The target is a DUF4865 domain-containing protein from Actinomycetes, and the sequence used may represent a single domain of it.

Target sequence: MIAAQYEIGLPADYDMGVIRRRVAERGSALDGRAGLGLKAYLVRDIADGEPVNAYAPFYLWNDPAAMAAFHWEGQGFGGIVRDFGRPVVRTWVGGRFRPGDGIGDAPSHAVRTSVPFGPDLDPQREADRVDDLARAAAAEPGTHSVAWAVDTVRWEAVVLRLLGRAPEGEDGTTYRVHHLSAPGIGDLPR

Its site combines helices, strands and loops. One helical stretch presents V18, I19, R22 and R26, and another presents I80, R82, D83 and F84. The strands contribute Y6, K39, Y55 and Y59, while a loop supplies L10, P11, D13 and Y14.

The starting design was an 83-residue minibinder: GLEEQRQEAKEKADQLEELAKLLREQYERTGTEESKRNYEVAQFNYEYYKAIAEDPNFPGGDADFFIFADIIIFMLKRKLAEN

In silico complex, binder last:
Amino acid sequence: MIAAQYEIGLPADYDMGVIRRRVAERGSALDGRAGLGLKAYLVRDIADGEPVNAYAPFYLWNDPAAMAAFHWEGQGFGGIVRDFGRPVVRTWVGGRFRPGDGIGDAPSHAVRTSVPFGPDLDPQREADRVDDLARAAAAEPGTHSVAWAVDTVRWEAVVLRLLGRAPEGEDGTTYRVHHLSAPGIGDLPR
Amino acid sequence: GLEEQRQEAKEKADQLEELAKLLREQYERTGTEESKRNYEVAQFNYEYYKAIAEDPNFPGGDADFFIFADIIIFMLKRKLAEN
Repeated sequence: MIAAQYEIGLPADYDMGVIRRRVAERGSALDGRAGLGLKAYLVRDIADGEPVNAYAPFYLWNDPAAMAAFHWEGQGFGGIVRDFGRPVVRTWVGGRFRPGDGIGDAPSHAVRTSVPFGPDLDPQREADRVDDLARAAAAEPGTHSVAWAVDTVRWEAVVLRLLGRAPEGEDGTTYRVHHLSAPGIGDLPR
Repeated sequence: GLEEQRQEAKEKADQLEELAKLLREQYERTGTEESKRNYEVAQFNYEYYKAIAEDPNFPGGDADFFIFADIIIFMLKRKLAEN
């Protein structure tokens, strides 16, 4: 499993309704994409109380070749790159996918957090600790799923919670989920 | 359907063509690296969406295909207005 996310920051006066409509019209286009575990169409909108406008889709790839096809083999990513430079694509490797009781429902919100690995601690113990946090979060009411993966440059885990409810002051970056494409969700590592 | 997507790609290409013309004129007046890049971005995206509009075998785009077009046109219009 490889997690990936890029963020496109947008001016405060950008009509975020345009993004919502595009996702409503075309978000299902990836619902059959081979090698994709899931794509969460994440948005931050000032009208929702977020500090900024941003479009920041989050991916769990079952197949690294499918991720490569999307990002640099001409199968989706290339259109934004040239005007503002290539956005940073964060990638995280490995980890687990923990379904919650809401796995059969459409998530409405997401919370992304980062969990540092202690610099003097055994990476296996730190990964086990992150997985324990993910299992506990997945057991909370209103949870669709929790995924975690590791940034091996920074030695920190991303934890992405998909929720069927509004977050209640959780630390981290909060989003609305405009759509979830999950053709390979059953193949994500447990 | 697909014909609607090609028609919308044509509408994006038409907007990008006009932007490329205006941004070229701005580059010719100012000569800066930024104005050159703005023109080149408009010209490249014009050619890209034009090719899609003219492709009867276009398999359809995902949401990002149109989201990126919308963002690029918005930002190029802003760059044009900034002089």

Its third helix made most of the contacts, with a few more from the first two helices and the loop leading into the third. All structures and binding effects described here were predicted by computation, and none was measured in a laboratory. Each variant was built on the best design so far, the incumbent, and compared with it.

According to the structural model, D64N+I71S greatly decreased binding. In helix 3, the binder's D64 had formed hydrogen bonds to target Y6, Y55 and Y59 and a salt bridge with K39, while the binder's I71 had rested against target L10 and Y14. The variant could not be placed reliably on the target, so its new contacts are unknown. Losing either the charge or the hydrophobic packing could have been responsible.

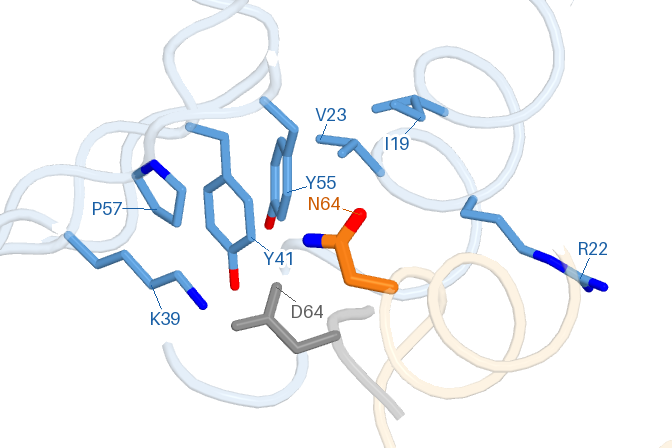
D64N is laid onto the earlier design's pose near target K39, Y41 and Y55, with the old side chain gray, the new one orange and target residues blue. Here and below, any dashes link polar atoms that lie close in one sampled model; the text counts only contacts that most of the models share.

Carrying F44R+Y48F, the binder was predicted to bind more strongly than the incumbent. In helix 2, F44 had leaned on target R82, whereas the new arginine only grazed target D83. Position 48 had no consistent contact with either side chain. A positive charge near D83 may have helped, but the contacts do not really explain the gain or assign it to one edit. Both edits were carried forward.

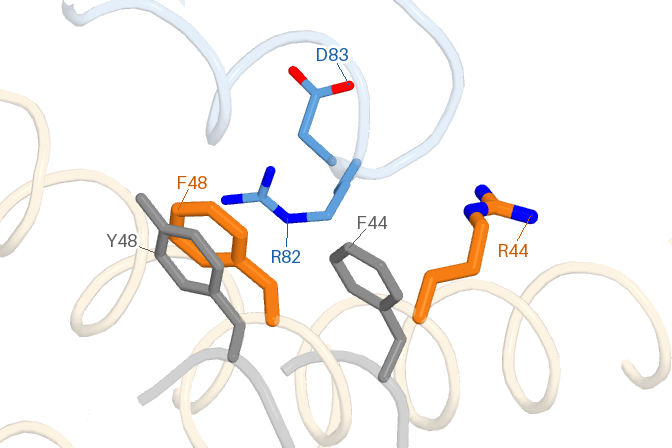
F44R+Y48F is shown beside target R82 and D83.

For F48Q+A63Y, the computed consequence for complex formation was a large loss. The glutamine gained a hydrogen bond to target R82, and the tyrosine lay against target R22 and R26, where alanine had met V23 and R26. Nearby contacts shifted: binder E4 replaced Q5 against target R26, and binder D62 left target L30. A bulky ring may have crowded the start of helix 3, although the loss of F48 could also have mattered.

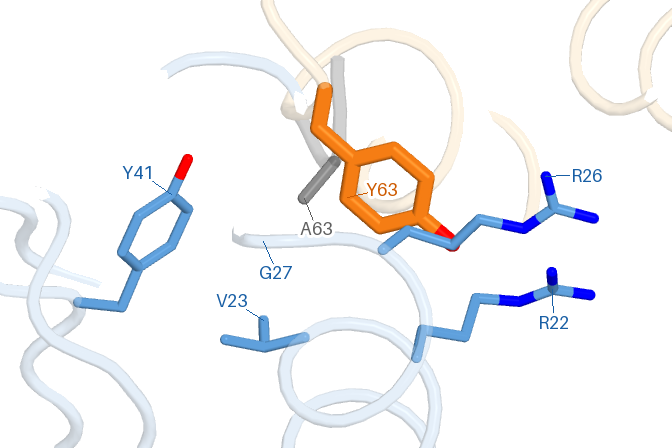
A63Y is shown among target R22, V23 and R26.

The model indicated that D70G sharply reduced binding. The aspartate had packed against target V18 and formed a salt bridge with R22, whereas glycine merely brushed target Y14. The edit probably carried two costs, removing a charge pair and putting a flexible residue in the middle of the main binding helix.

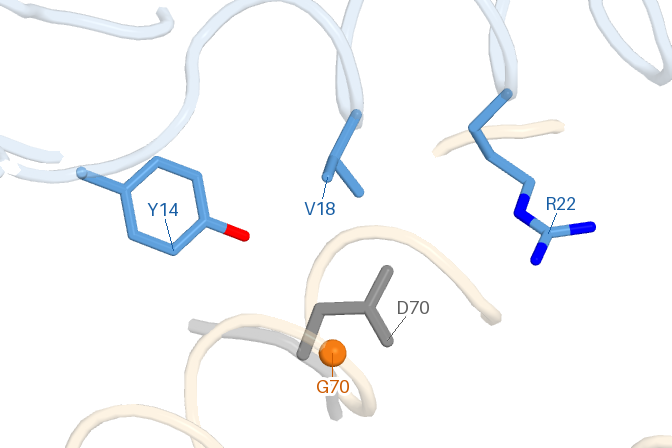
D70G is shown with target Y14, V18 and R22.

With N45W+R78F, the binder was expected to be weaker than the incumbent. N45 had scarcely reached target R82, while tryptophan covered target G79, I80 and D83 and hydrogen-bonded to D83. At binder position 78, however, the salt bridge to target D13 disappeared, and phenylalanine found no lasting partner. The lost charge pair may have outweighed the added packing, but neither edit was tested alone.

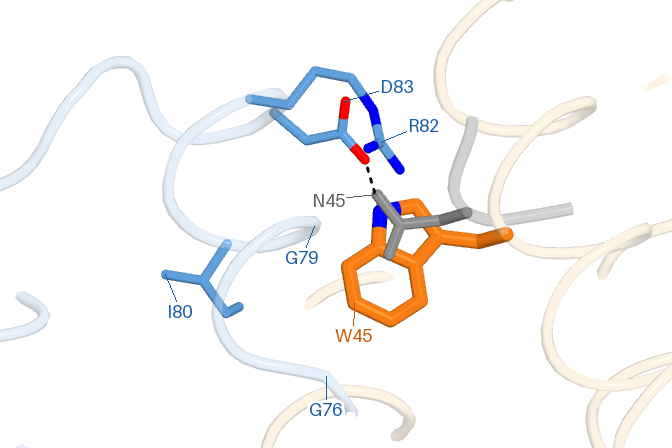
N45W is shown beside target G79, I80 and D83.

D62E made no appreciable difference to predicted complex formation. This loop residue kept its contact with target L30, and the longer side chain added a salt bridge to target K39. That lysine was already paired with binder D64, so a second acid may have had little to offer. The incumbent kept D62.

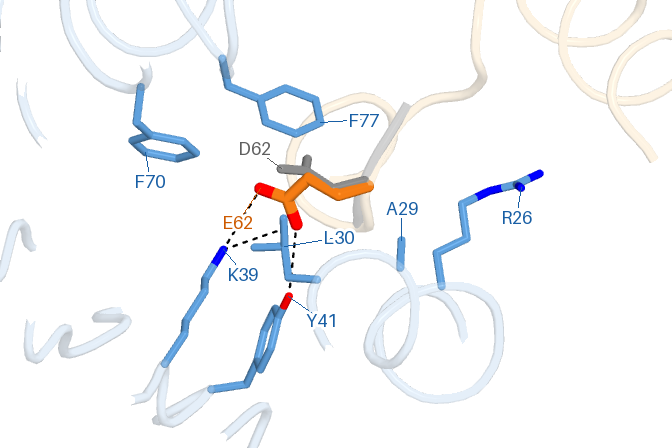
D62E is shown with target R26, L30 and K39.

In the structural model, F66W increased binding. The phenylalanine in helix 3 had touched target R22 and R26, while tryptophan lay against R22 alone. Contacts of binder D62 with target L30 and of binder F68 with target Y6 also dropped out. A larger, more electron-rich ring can stack well on arginine, which is a plausible reason for a gain that the contacts alone do not explain. F66W joined the incumbent.

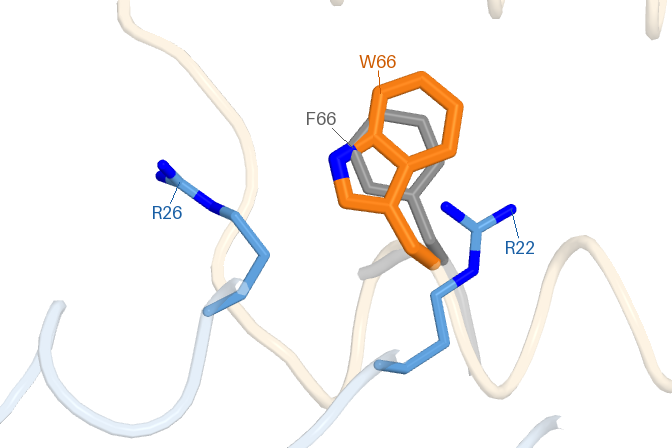
F66W is shown next to target R22 and R26.

Carrying Y39F, the binder was predicted to be no different from the incumbent. Neither ring at this helix 2 position made a stable contact with the target, so the hydroxyl presumably had no role at the interface. The edit was not kept.

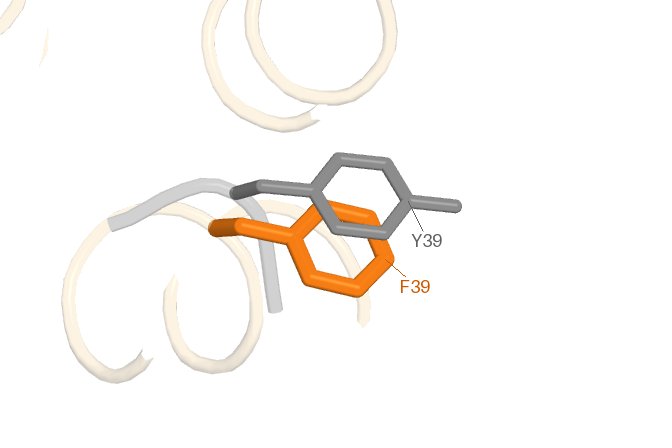
Y39F is shown with no target residue close enough to be drawn.

The modelled effect of A63S+F74Q on complex formation was a loss. Serine stayed against target R26, as alanine had. F74 had covered both P11 and Y14 in the target's loop, but glutamine retained only Y14. Binder V41 and I72 also lost their respective contacts with target D83 and F84. Poorer coverage of the loop is a reasonable explanation, though a cost from the polar serine cannot be excluded.

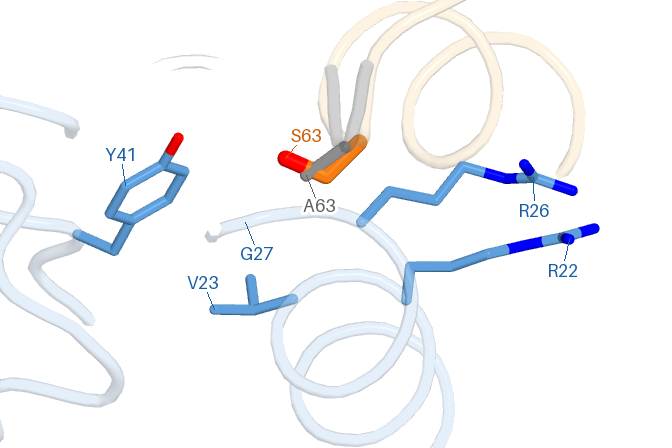
A63S is shown among target R22, V23 and R26.

According to the model, G61P decreased binding. Glycine in the binder's loop had only skimmed target R26, and proline did little more with R26 and A29. Farther away, binder F68 gained a contact with target Y55, while binder V41 and M75 lost theirs with target D83 and F84. Proline may have restricted a backbone turn that helps to position the helices.

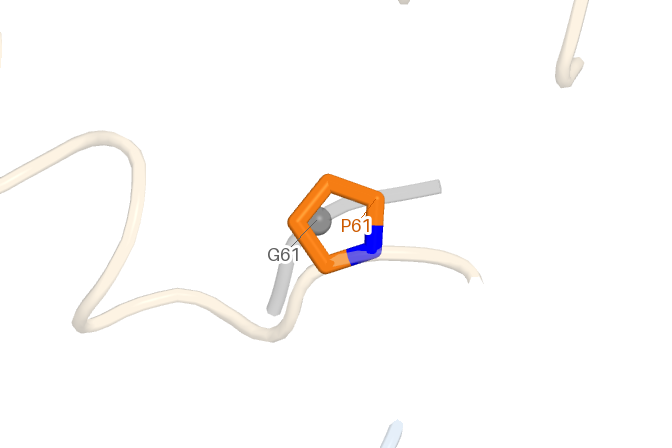
G61P is shown with no target residue near enough to be drawn.

With V41I, the binder was expected to hold the target about as well as the incumbent did. Both side chains sat against target D83, and the extra carbon found no new partner. Valine was retained.

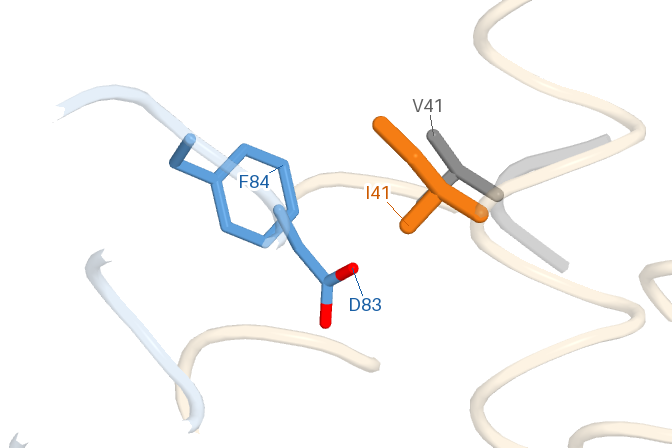
V41I is shown near target D83 and F84.

For K12L+V41I, the computed result was essentially no change in complex formation. Leucine removed a positive charge in helix 1 that had lain close to target R22, but made no steady contact itself. Isoleucine again met target D83, and binder W66 picked up target R26. Since V41I alone had been neutral, the apparent repulsion from K12 was probably unimportant. Neither edit was kept.

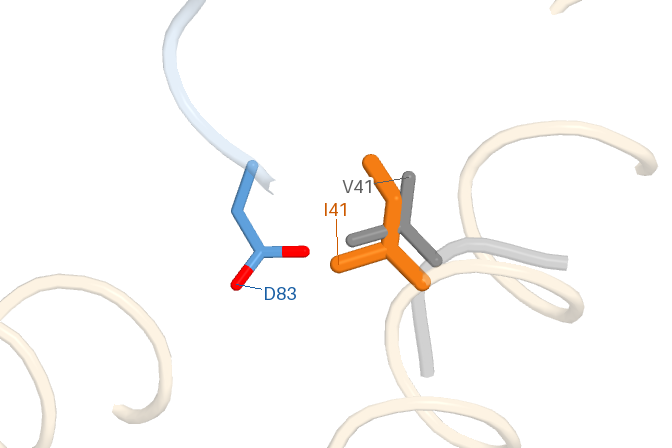
V41I is shown beside target D83.

The structural model suggested that P59V left binding unaffected. Neither proline nor valine engaged the target consistently, and the binder's loop apparently did not need a rigid ring here. The incumbent stayed as it was.

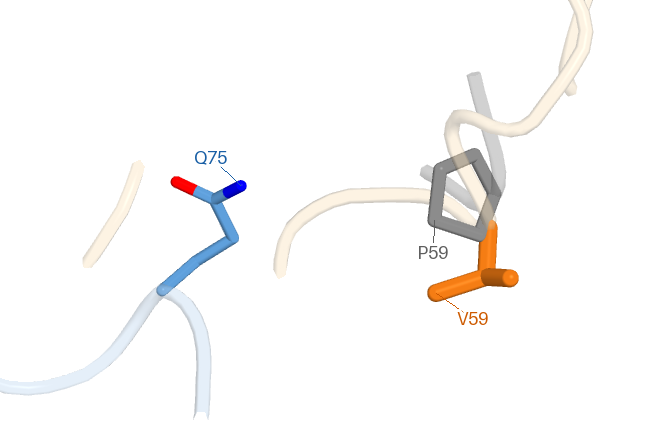
P59V is shown with target Q75.

Carrying I67V, the binder was predicted to match the incumbent. Valine preserved the packing against target I19, R22 and Y55, while binder A63 gained a contact with target V23 and binder F68 with target Y55. The smaller branched side chain seemed sufficient, but brought no advantage and was not adopted.

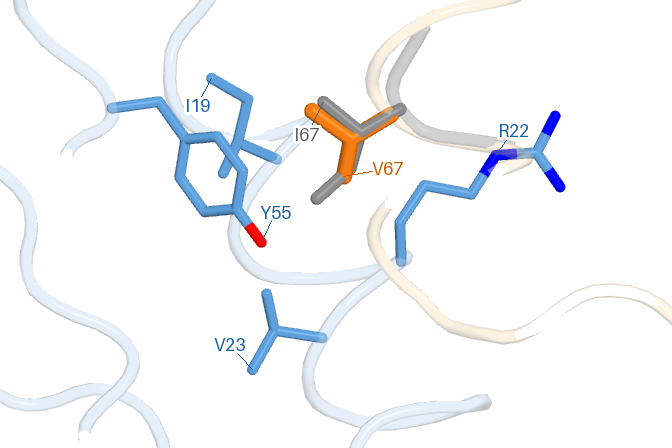
I67V is shown among target I19, R22 and Y55.

The predicted consequence of K12G+F74L was a loss in complex formation. Leucine at position 74 kept target Y14 but gave up P11, just as glutamine had, suggesting that hydrophobicity without the broad ring was not enough. Glycine at position 12 made no consistent contact and may have destabilized helix 1, so the loss cannot be assigned to F74L alone.

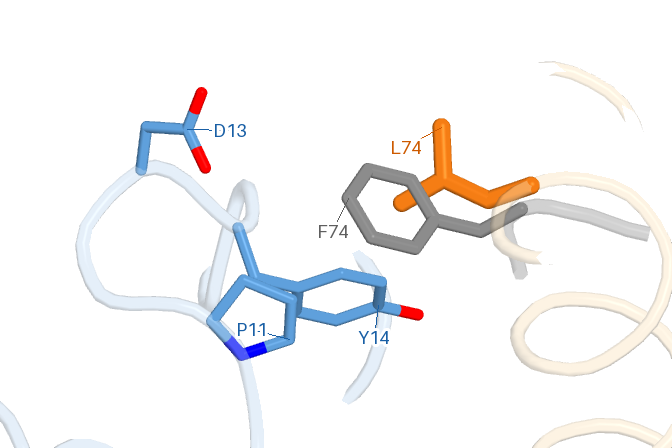
F74L is shown beside target P11, D13 and Y14.

According to the structural model, D64W greatly decreased binding. Tryptophan packed widely, against target I8, Y55, P57, G76 and I80, but forfeited the hydrogen bonds to the target's tyrosines and the salt bridge to its K39. As a single edit, it gave the clearest evidence that this part of the site favors a small acidic group over aromatic bulk.

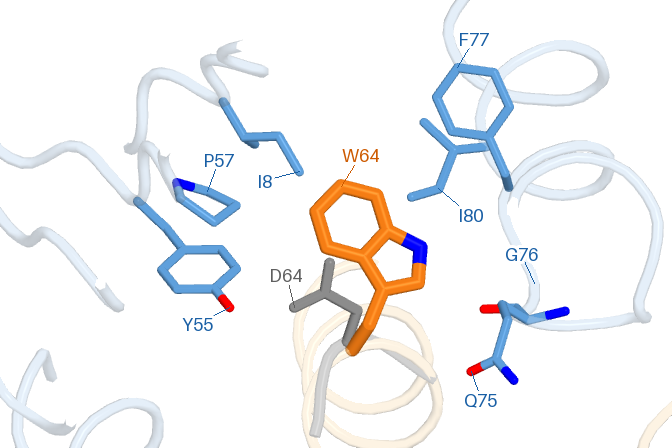
D64W is shown among target I8, Y55, P57 and I80.

The best design overall carried F44R+Y48F+F66W: GLEEQRQEAKEKADQLEELAKLLREQYERTGTEESKRNYEVAQRNYEFYKAIAEDPNFPGGDADFWIFADIIIFMLKRKLAEN

It was predicted to bind far better than the starting design, and its interface was modelled with confidence. In that complex, binder R44 and F48 both lay against target R82, and binder N45 hydrogen-bonded to target D83. The packing on R82 had not been evident when F44R+Y48F was introduced, so it offers only a tentative explanation for that gain.

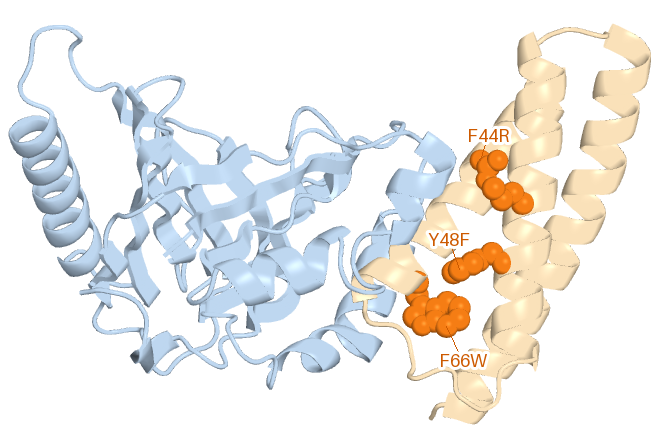
The whole final complex is shown with the target pale blue, the binder pale orange and the side chains that differ from the start as orange spheres.

For this target, the predictions favor a binding helix that combines matched charges with hydrophobic packing. The best-supported binder positions are D64, an acid facing the target's Y6, Y55, Y59 and K39, and D70, an acid paired with target R22. Tryptophan is preferred to phenylalanine at position 66, against the same arginine. Paired edits give less certain support to a hydrophobic I71, an aromatic F74 and a basic R78 along the target's L10 to Y14 loop, to a small residue at binder position 63, and to R44 with F48 beside target R82. Either isoleucine or valine serves at binder position 67, and the substitutions K12L, Y39F, V41I, P59V and D62E offer no evident benefit.

The predictions argue against removing the acids at positions 64 and 70, placing glycine in the binding helix, or stiffening the loop with proline at position 61. They also discourage trading an established charge pair for a bulky side chain, even one that touches more of the target.